# Side-chain substitutions in a minibinder against a DUF3168 protein

The starting design was a 94-residue minibinder that laid two helices across the strands and adjoining loops of a DUF3168 domain-containing protein from Lactobacillales. All structures and binding effects described here were computed rather than measured.

Target sequence, possibly one domain of the protein: MIIEMTKDIVQSIVAIPEVVKWVAKVGAVPNVSANKLPGAFYPAIAVYELENDPEMYADDEEQTSLLTFQISLFSKDGSHGTVQNLIDEKMKELGFIRGTKIPLLFDTDNNISNRVLLYSQEIEHSLYK

Starting design: SRIIQEAFMDVVRQLYKDLRTLLRLWEMGGEEPDEDLIAEIFQFRLKFFLKMRKLANAPEFDKEKLEEVLQEAENFLNKIRKIIREAEKKVAAQ

Predicted complex (target, then binder):
């Protein structure tokens, strides 16, 4: 079984009113991307599926999958603190555990801050769909 | 644009898997994580992201610039994998 959670994650994030207020928009569309480079409009959120692999087997059959997602919060003013805890709570509600490393990166040439959040969950196939 | 997006995701996934391998090898070897190397990996990812987005947003596809950026990424990945091989040797020697 292949587990799909990218859409659920994006939908949960864009359901947060404070997130929609925070991100840049093209028309009415929030700059929140999945598994691709976001548009050059800030603030922005990118969701990347980094890992989606079978983890445990029983009798040569897949039982669980390990899913890992990165959520990057991009801004020019470092204002990610406005939304990062709200996103963290949503990811916990979806059953993810946040990694202990949450880097804050800065590119001086482009004046861009990037808060990196990493989330993992081992999902039992019998409990999915 | 699809070529740029696919190459971007491929490199990002490879860097993550290499970082995860390093974390496991340090744990197995009883070593503290190399925080400077971890920071270097994440800084490279941000720099790579910005270069790839510039290429994706350019009015025309610049194949030479893409190859240059991907070569920089390959060089960095090879550096990380050399460090992985050294860490594997240390664990094997225990």
């Amino acid at each position: 079984m292949i587990i799909e959670m990218t859409k659920d994650i994006v939908q949960s994030i864009v359901a947060i009113p404070e997130v929609v207020k925070w991100v840049a928009k093209v028309g009415a569309v929030p700059n929140v991307s999945a598994n691709k480079l976001p548009g050059a409009f800030y603030p922005a959120i990118a969701v990347y599926e980094l890992e989606n692999d079978p983890e445990m087997y029983a009798d040569d059959e897949e039982q669980t999958s390990l899913l890992t997602f990165q959520i990057s919060l991009f801004s020019k003013d470092g204002s990610h603190g406005t939304v990062q805890n709200l996103i963290d709570e949503k990811m916990k509600e979806l059953g993810f555990i946040r990694g202990t490393k949450i880097p804050l990166l800065f590119d001086t040439d482009n004046n861009i801050s990037n808060r990196v959040l990493l989330y993992s969950q081992e999902i039992e196939h019998s409990l999915y769909k | 644009s699809r070529i740029i997006q696919e190459a971007f995701m491929d490199v990002v996934r490879q860097l993550y898997k290499d970082l995860r391998t390093l974390l496991r090898l340090w744990e197995m070897g009883g070593e503290e994580p190399d925080e400077d190397l971890i920071a270097e990996i994440f800084q490279f990812r941000l720099k790579f992201f910005l270069k790839m987005r510039k290429l994706a947003n350019a009015p025309e596809f610049d194949k030479e610039k893409l190859e240059e950026v991907l070569q920089e990424a390959e060089n960095f990945l090879n550096k990380i994998r050399k460090i992985i091989r050294e860490a594997e040797k240390k664990v094997a020697a225990q």

On the binder's first helix, Gln5, Phe8 and Met9 lay around target Leu37 and Tyr48, while Arg13, Tyr16 and Arg20 followed the target strand from Glu49 to Glu51. On the second helix, Phe42, Leu46 and Phe49 covered a largely nonpolar target surface that included Phe74, Leu105 and Val116. Binder Arg45 and Arg53 hydrogen-bonded to target Gln70 and Tyr42, respectively.

## Step 1: Leu46Phe

Leu46Phe was predicted to be advantageous and was carried forward. The ring preserved leucine's contacts with target Leu105, Phe106, Asp107 and Asn114 and also reached Phe74 and Ile112. Extending the nonpolar packing to Phe74 probably contributed to the gain.

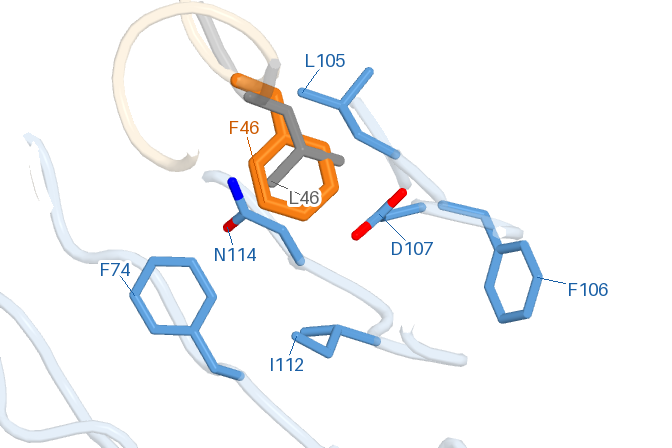
Leu46Phe beside target Phe74, Leu105 and Ile112, with the old side chain gray, the new one orange and target residues blue. Here and below, any dashes link polar atoms that lie close in one sampled model; a bond that most other predictions lack is treated as absent in the text.

## Step 2: Met9Ser/Phe42Ile

Compared with the best design so far, Met9Ser/Phe42Ile was computed to be strongly unfavorable and was discarded. Methionine had rested against target Asn35 and Tyr48, and phenylalanine against Pro103, Leu105 and Leu118. The variant could not be placed reliably on the target, so its contacts were unknown. Shrinking side chains on both helices may have removed too much packing.

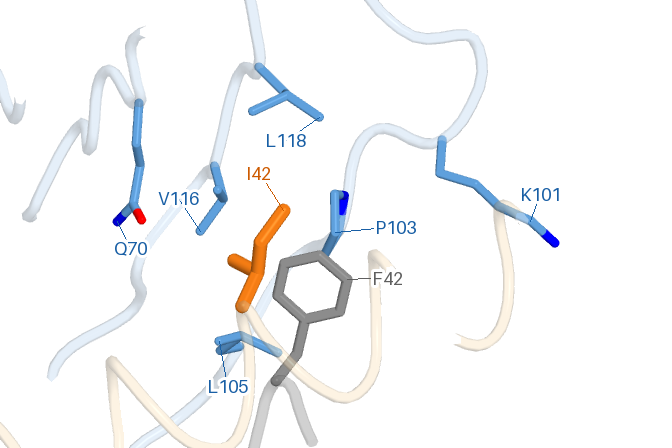
Phe42Ile with target Pro103, Leu105 and Leu118.

## Step 3: Phe8His

Phe8His, on the first helix, was computed to be favorable and was retained. Histidine lay against target Leu37 and Tyr48 just as phenylalanine had, so the contacts did not explain the preference for a smaller, more polar ring.

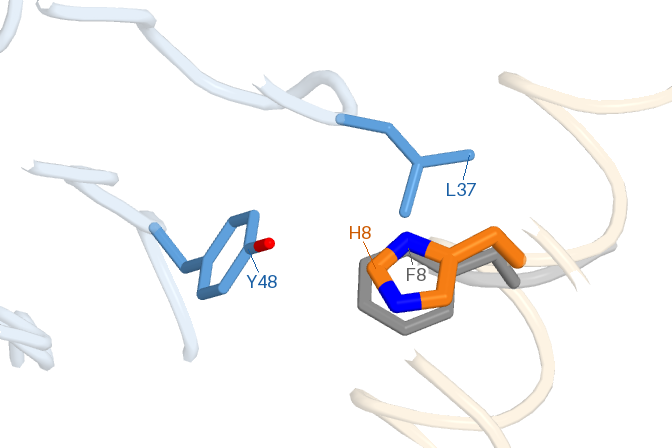
Phe8His beside target Leu37 and Tyr48.

## Step 4: Leu19Phe/Arg45Glu

The pair Leu19Phe/Arg45Glu was predicted to be advantageous, and both substitutions were kept. Binder Leu19 had lacked a steady partner, whereas phenylalanine reached target Lys101. Glutamate, like arginine before it, hydrogen-bonded to target Gln70, whose amide can both donate and accept. Binder Arg53 also gained a bond to the backbone of target Gly39. Neither substitution could be credited alone.

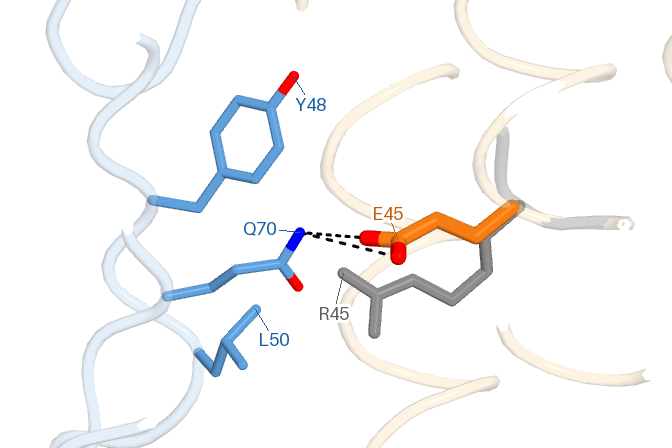
Arg45Glu with target Tyr48, Leu50 and Gln70.

## Step 5: Tyr16Arg

Tyr16Arg, predicted to be severely damaging, was dropped. Tyrosine had spanned target Leu50, Glu51, Thr68 and Leu118; arginine kept only Leu50 and added a hydrogen bond to Gln70. The contacts of binder Arg53 also shifted. A broad ring apparently covered these strands better than a flexible, charged chain.

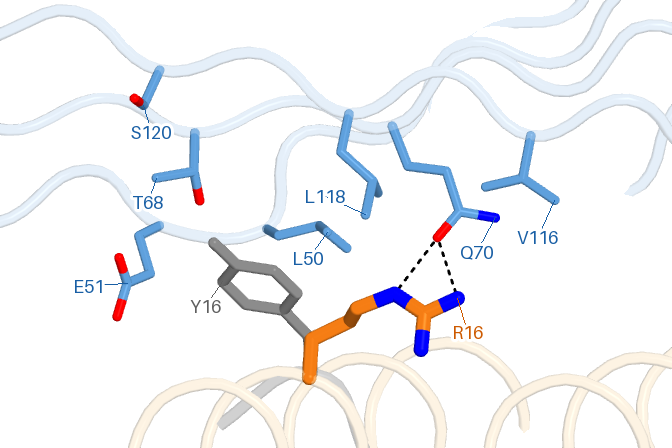
Tyr16Arg with target Leu50, Glu51, Thr68 and Gln70.

## Step 6: Phe46Met

Phe46Met was computed to be unfavorable, so phenylalanine stayed. Methionine retained all of the ring's target partners except Phe74, supporting the inference that this contact mattered.

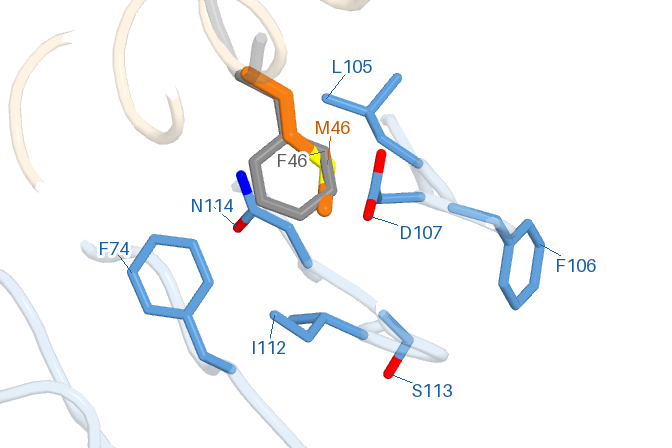
Phe46Met among target Phe74, Leu105 and Ile112.

## Step 7: Gln5Trp/Phe42Glu

Together, Gln5Trp/Phe42Glu were predicted to be severely damaging and were not kept. Tryptophan still touched target Lys36 and Leu37 but lacked glutamine's hydrogen bond to the Leu37 backbone. Glutamate formed a salt bridge with target Lys101 while losing Val116 and Leu118, and binder Glu45 lost its bond to target Gln70. A charge beside nonpolar residues was plausibly costly, although the substitutions were not separated.

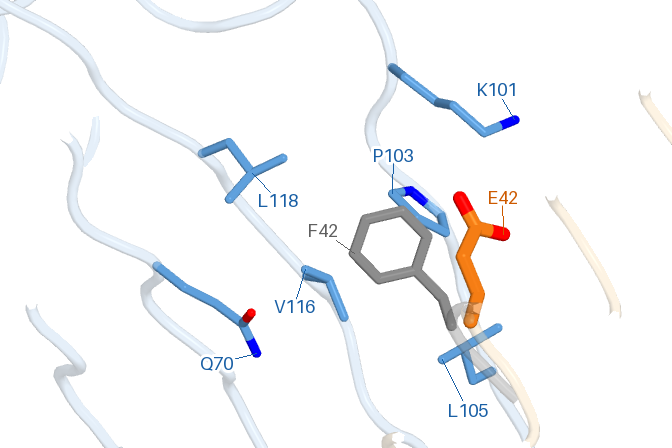
Phe42Glu with target Lys101, Val116 and Leu118.

## Step 8: Arg53Leu

Arg53Leu was computed to be favorable and entered the best design so far. Arginine had touched target Leu37 and Ala40 and hydrogen-bonded to Tyr42 and the Gly39 backbone; leucine kept only Ala40. Elsewhere, binder Arg13 gained a hydrogen bond to target Asn35, and binder Phe42 left target Leu105. The loop may have suited a compact nonpolar group because arginine's bonds did not repay the cost of shedding water.

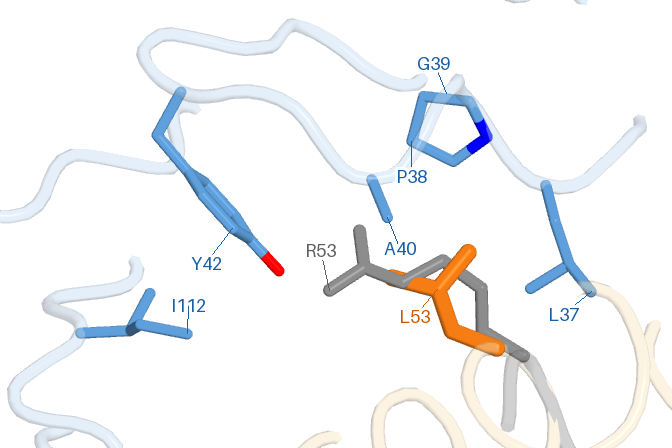
Arg53Leu beside target Leu37, Gly39, Ala40 and Tyr42.

## Step 9: Phe42Arg/Ala56Tyr

Phe42Arg/Ala56Tyr was predicted to be damaging and was set aside. Phenylalanine had by now settled against target Ile102, Val116 and Leu118, whereas arginine lay on Pro103 and Leu105. Tyrosine engaged target Leu37, which alanine had only grazed, but binder Val12 and Phe19 lost their respective contacts with target Tyr48 and Thr100. The lost packing may have outweighed the additions.

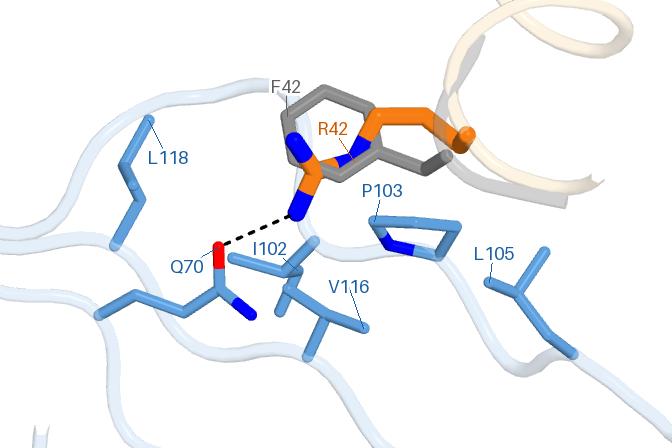
Phe42Arg with target Ile102, Pro103, Leu105, Val116 and Leu118.

## Step 10: Phe49Tyr

Phe49Tyr was predicted to be tolerated but brought no gain, and phenylalanine remained. Both rings contacted target Leu37, Pro38 and Phe74, suggesting that the site had room for a hydroxyl but little use for it.

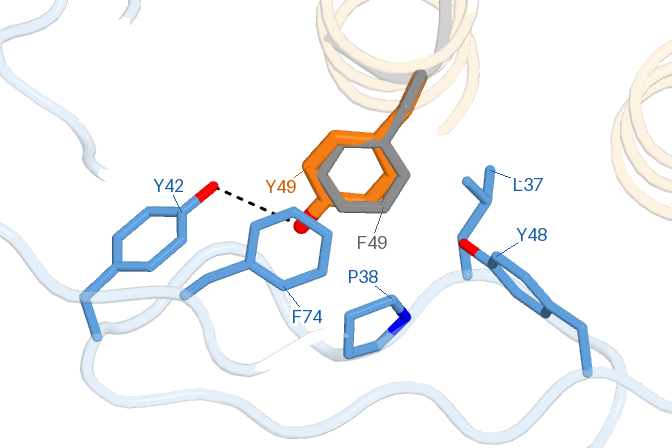
Phe49Tyr among target Leu37, Pro38 and Phe74.

## Step 11: Arg13Lys/Thr21Lys

Computed to be roughly neutral, Arg13Lys/Thr21Lys was not adopted. Arginine had hydrogen-bonded to target Asn35 and the Glu49 backbone and leaned on Leu50, while lysine merely brushed Glu49 and Leu50. Binder position 21 had no steady target contact in either form. The arginine's bonds therefore seemed dispensable.

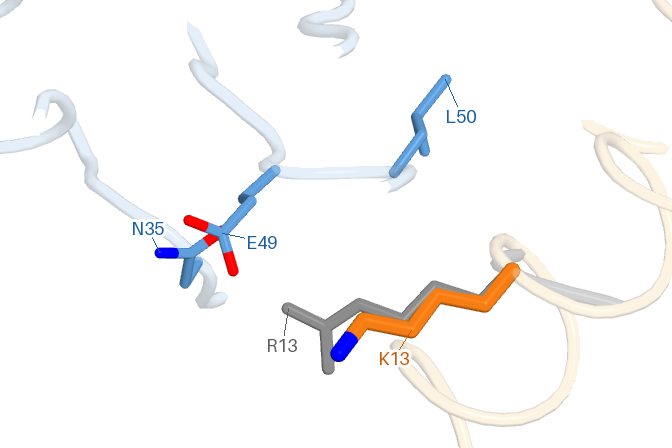
Arg13Lys with target Asn35, Glu49 and Leu50.

## Step 12: Arg13Val/Phe46Leu

Arg13Val/Phe46Leu was predicted to be tolerated, leaving the best design so far unchanged. Valine gave up arginine's hydrogen bonds and scarcely reached the target. Leucine lost target Ile112 but, unlike the starting leucine, touched Phe74. That might explain why reversing the first step carried no evident cost, although compensation by valine or by a new hydrogen bond from binder Tyr16 to target Glu51 was also possible.

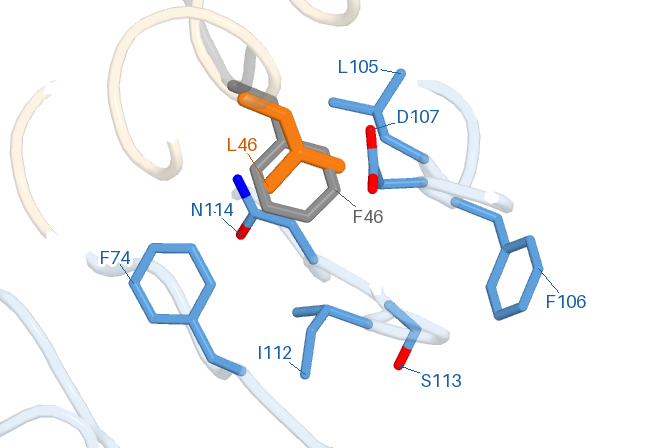
Phe46Leu among target Phe74, Leu105 and Ile112.

## Step 13: Leu53Val

Leu53Val was computed to be about neutral and was not carried forward. Valine kept the contact with target Ala40 and added Leu37, while binder Arg13 lost its bond to target Asn35. Either aliphatic side chain appeared to suit the loop.

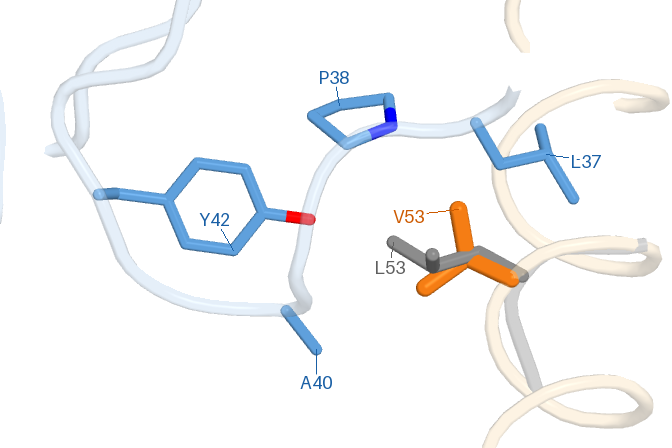
Leu53Val beside target Leu37 and Ala40.

## Step 14: Leu53Trp

At the same position, Leu53Trp was computed to be strongly unfavorable and was rejected. Where leucine had met only target Ala40, tryptophan also pressed against Gly39 and Tyr42 and hydrogen-bonded to the backbone of Pro38 and Gly39. However, binder Val12, Phe19 and Phe42 lost target Tyr48, Thr100 and Ile102, respectively. The bulky indole may have gained its local contacts by shifting the rest of the binder.

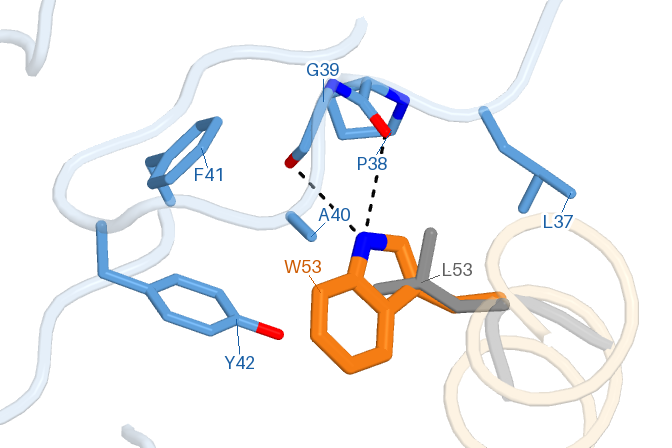
Leu53Trp with target Pro38, Gly39, Ala40 and Tyr42.

## Step 15: Phe42Leu

Phe42Leu was predicted to be damaging, and the ring was retained. Leucine exchanged target Ile102, Val116 and Leu118 for Pro103 and Leu105. Binder Val12 and Phe19 again lost their contacts, and binder Gln43 lost a hydrogen bond to the backbone of target Phe106. Made alone, this substitution suggested that the site needed phenylalanine's reach or flat shape as well as its hydrophobicity.

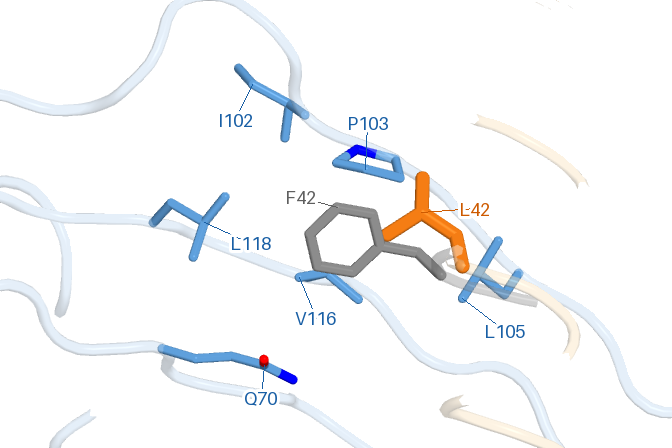
Phe42Leu with target Ile102, Pro103, Leu105, Val116 and Leu118.

## Step 16: Phe19Ser/Leu53Glu

Phe19Ser/Leu53Glu was computed to be unfavorable and was discarded. Serine lost the ring's contact with target Thr100, while glutamate stayed against Ala40 and added a hydrogen bond to Tyr42. Among other shifts, the salt bridge from binder Arg20 to target Glu51 disappeared. Reduced packing, a charge beside the loop, or both could have been responsible.

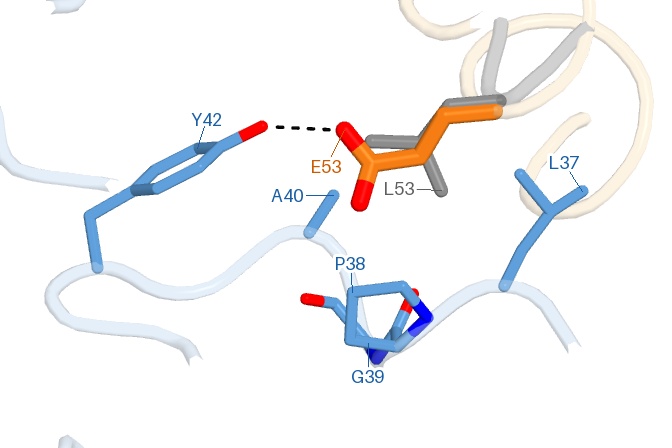
Leu53Glu beside target Ala40 and Tyr42.

## The final design and the target's preferences

The best design overall carried Phe8His/Leu19Phe/Arg45Glu/Leu46Phe/Arg53Leu. The combination was predicted to be strongly advantageous over the start, with a confidently modelled interface.

Final design: SRIIQEAHMDVVRQLYKDFRTLLRLWEMGGEEPDEDLIAEIFQFEFKFFLKMLKLANAPEFDKEKLEEVLQEAENFLNKIRKIIREAEKKVAAQ

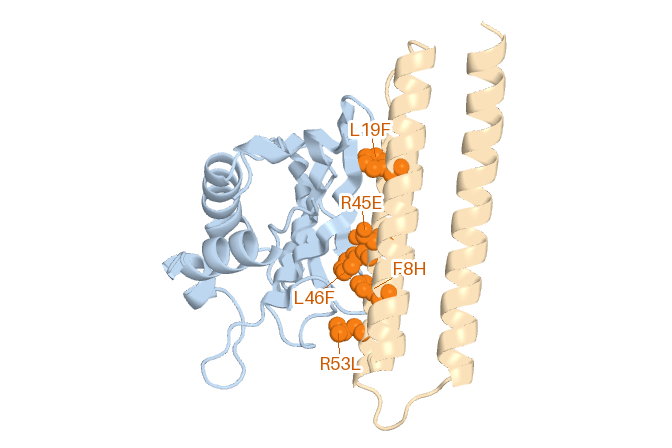
The final complex, with the target pale blue, the binder pale orange and side chains that differ from the start as orange spheres.

The predictions favored an interface carried by aromatic binder residues: Tyr16 across target Leu50, Glu51 and Thr68, Phe42 against target Ile102, Val116 and Leu118, and Phe46 reaching target Phe74. Leucine sufficed at binder position 46 in one paired variant, where it also reached that residue. Elsewhere on the binder, the predictions accepted phenylalanine or tyrosine at 49 and favored histidine at 8, leucine or valine at 53, and Phe19 with Glu45 as a pair. Position 13 appeared permissive.

The predictions argued against arginine at binder position 16, methionine at 46, loss of the ring at 42, and very bulky or, less certainly, charged residues at 53. Across these steps, they generally favored preserving nonpolar packing on both helices over trading it for new hydrogen bonds or salt bridges.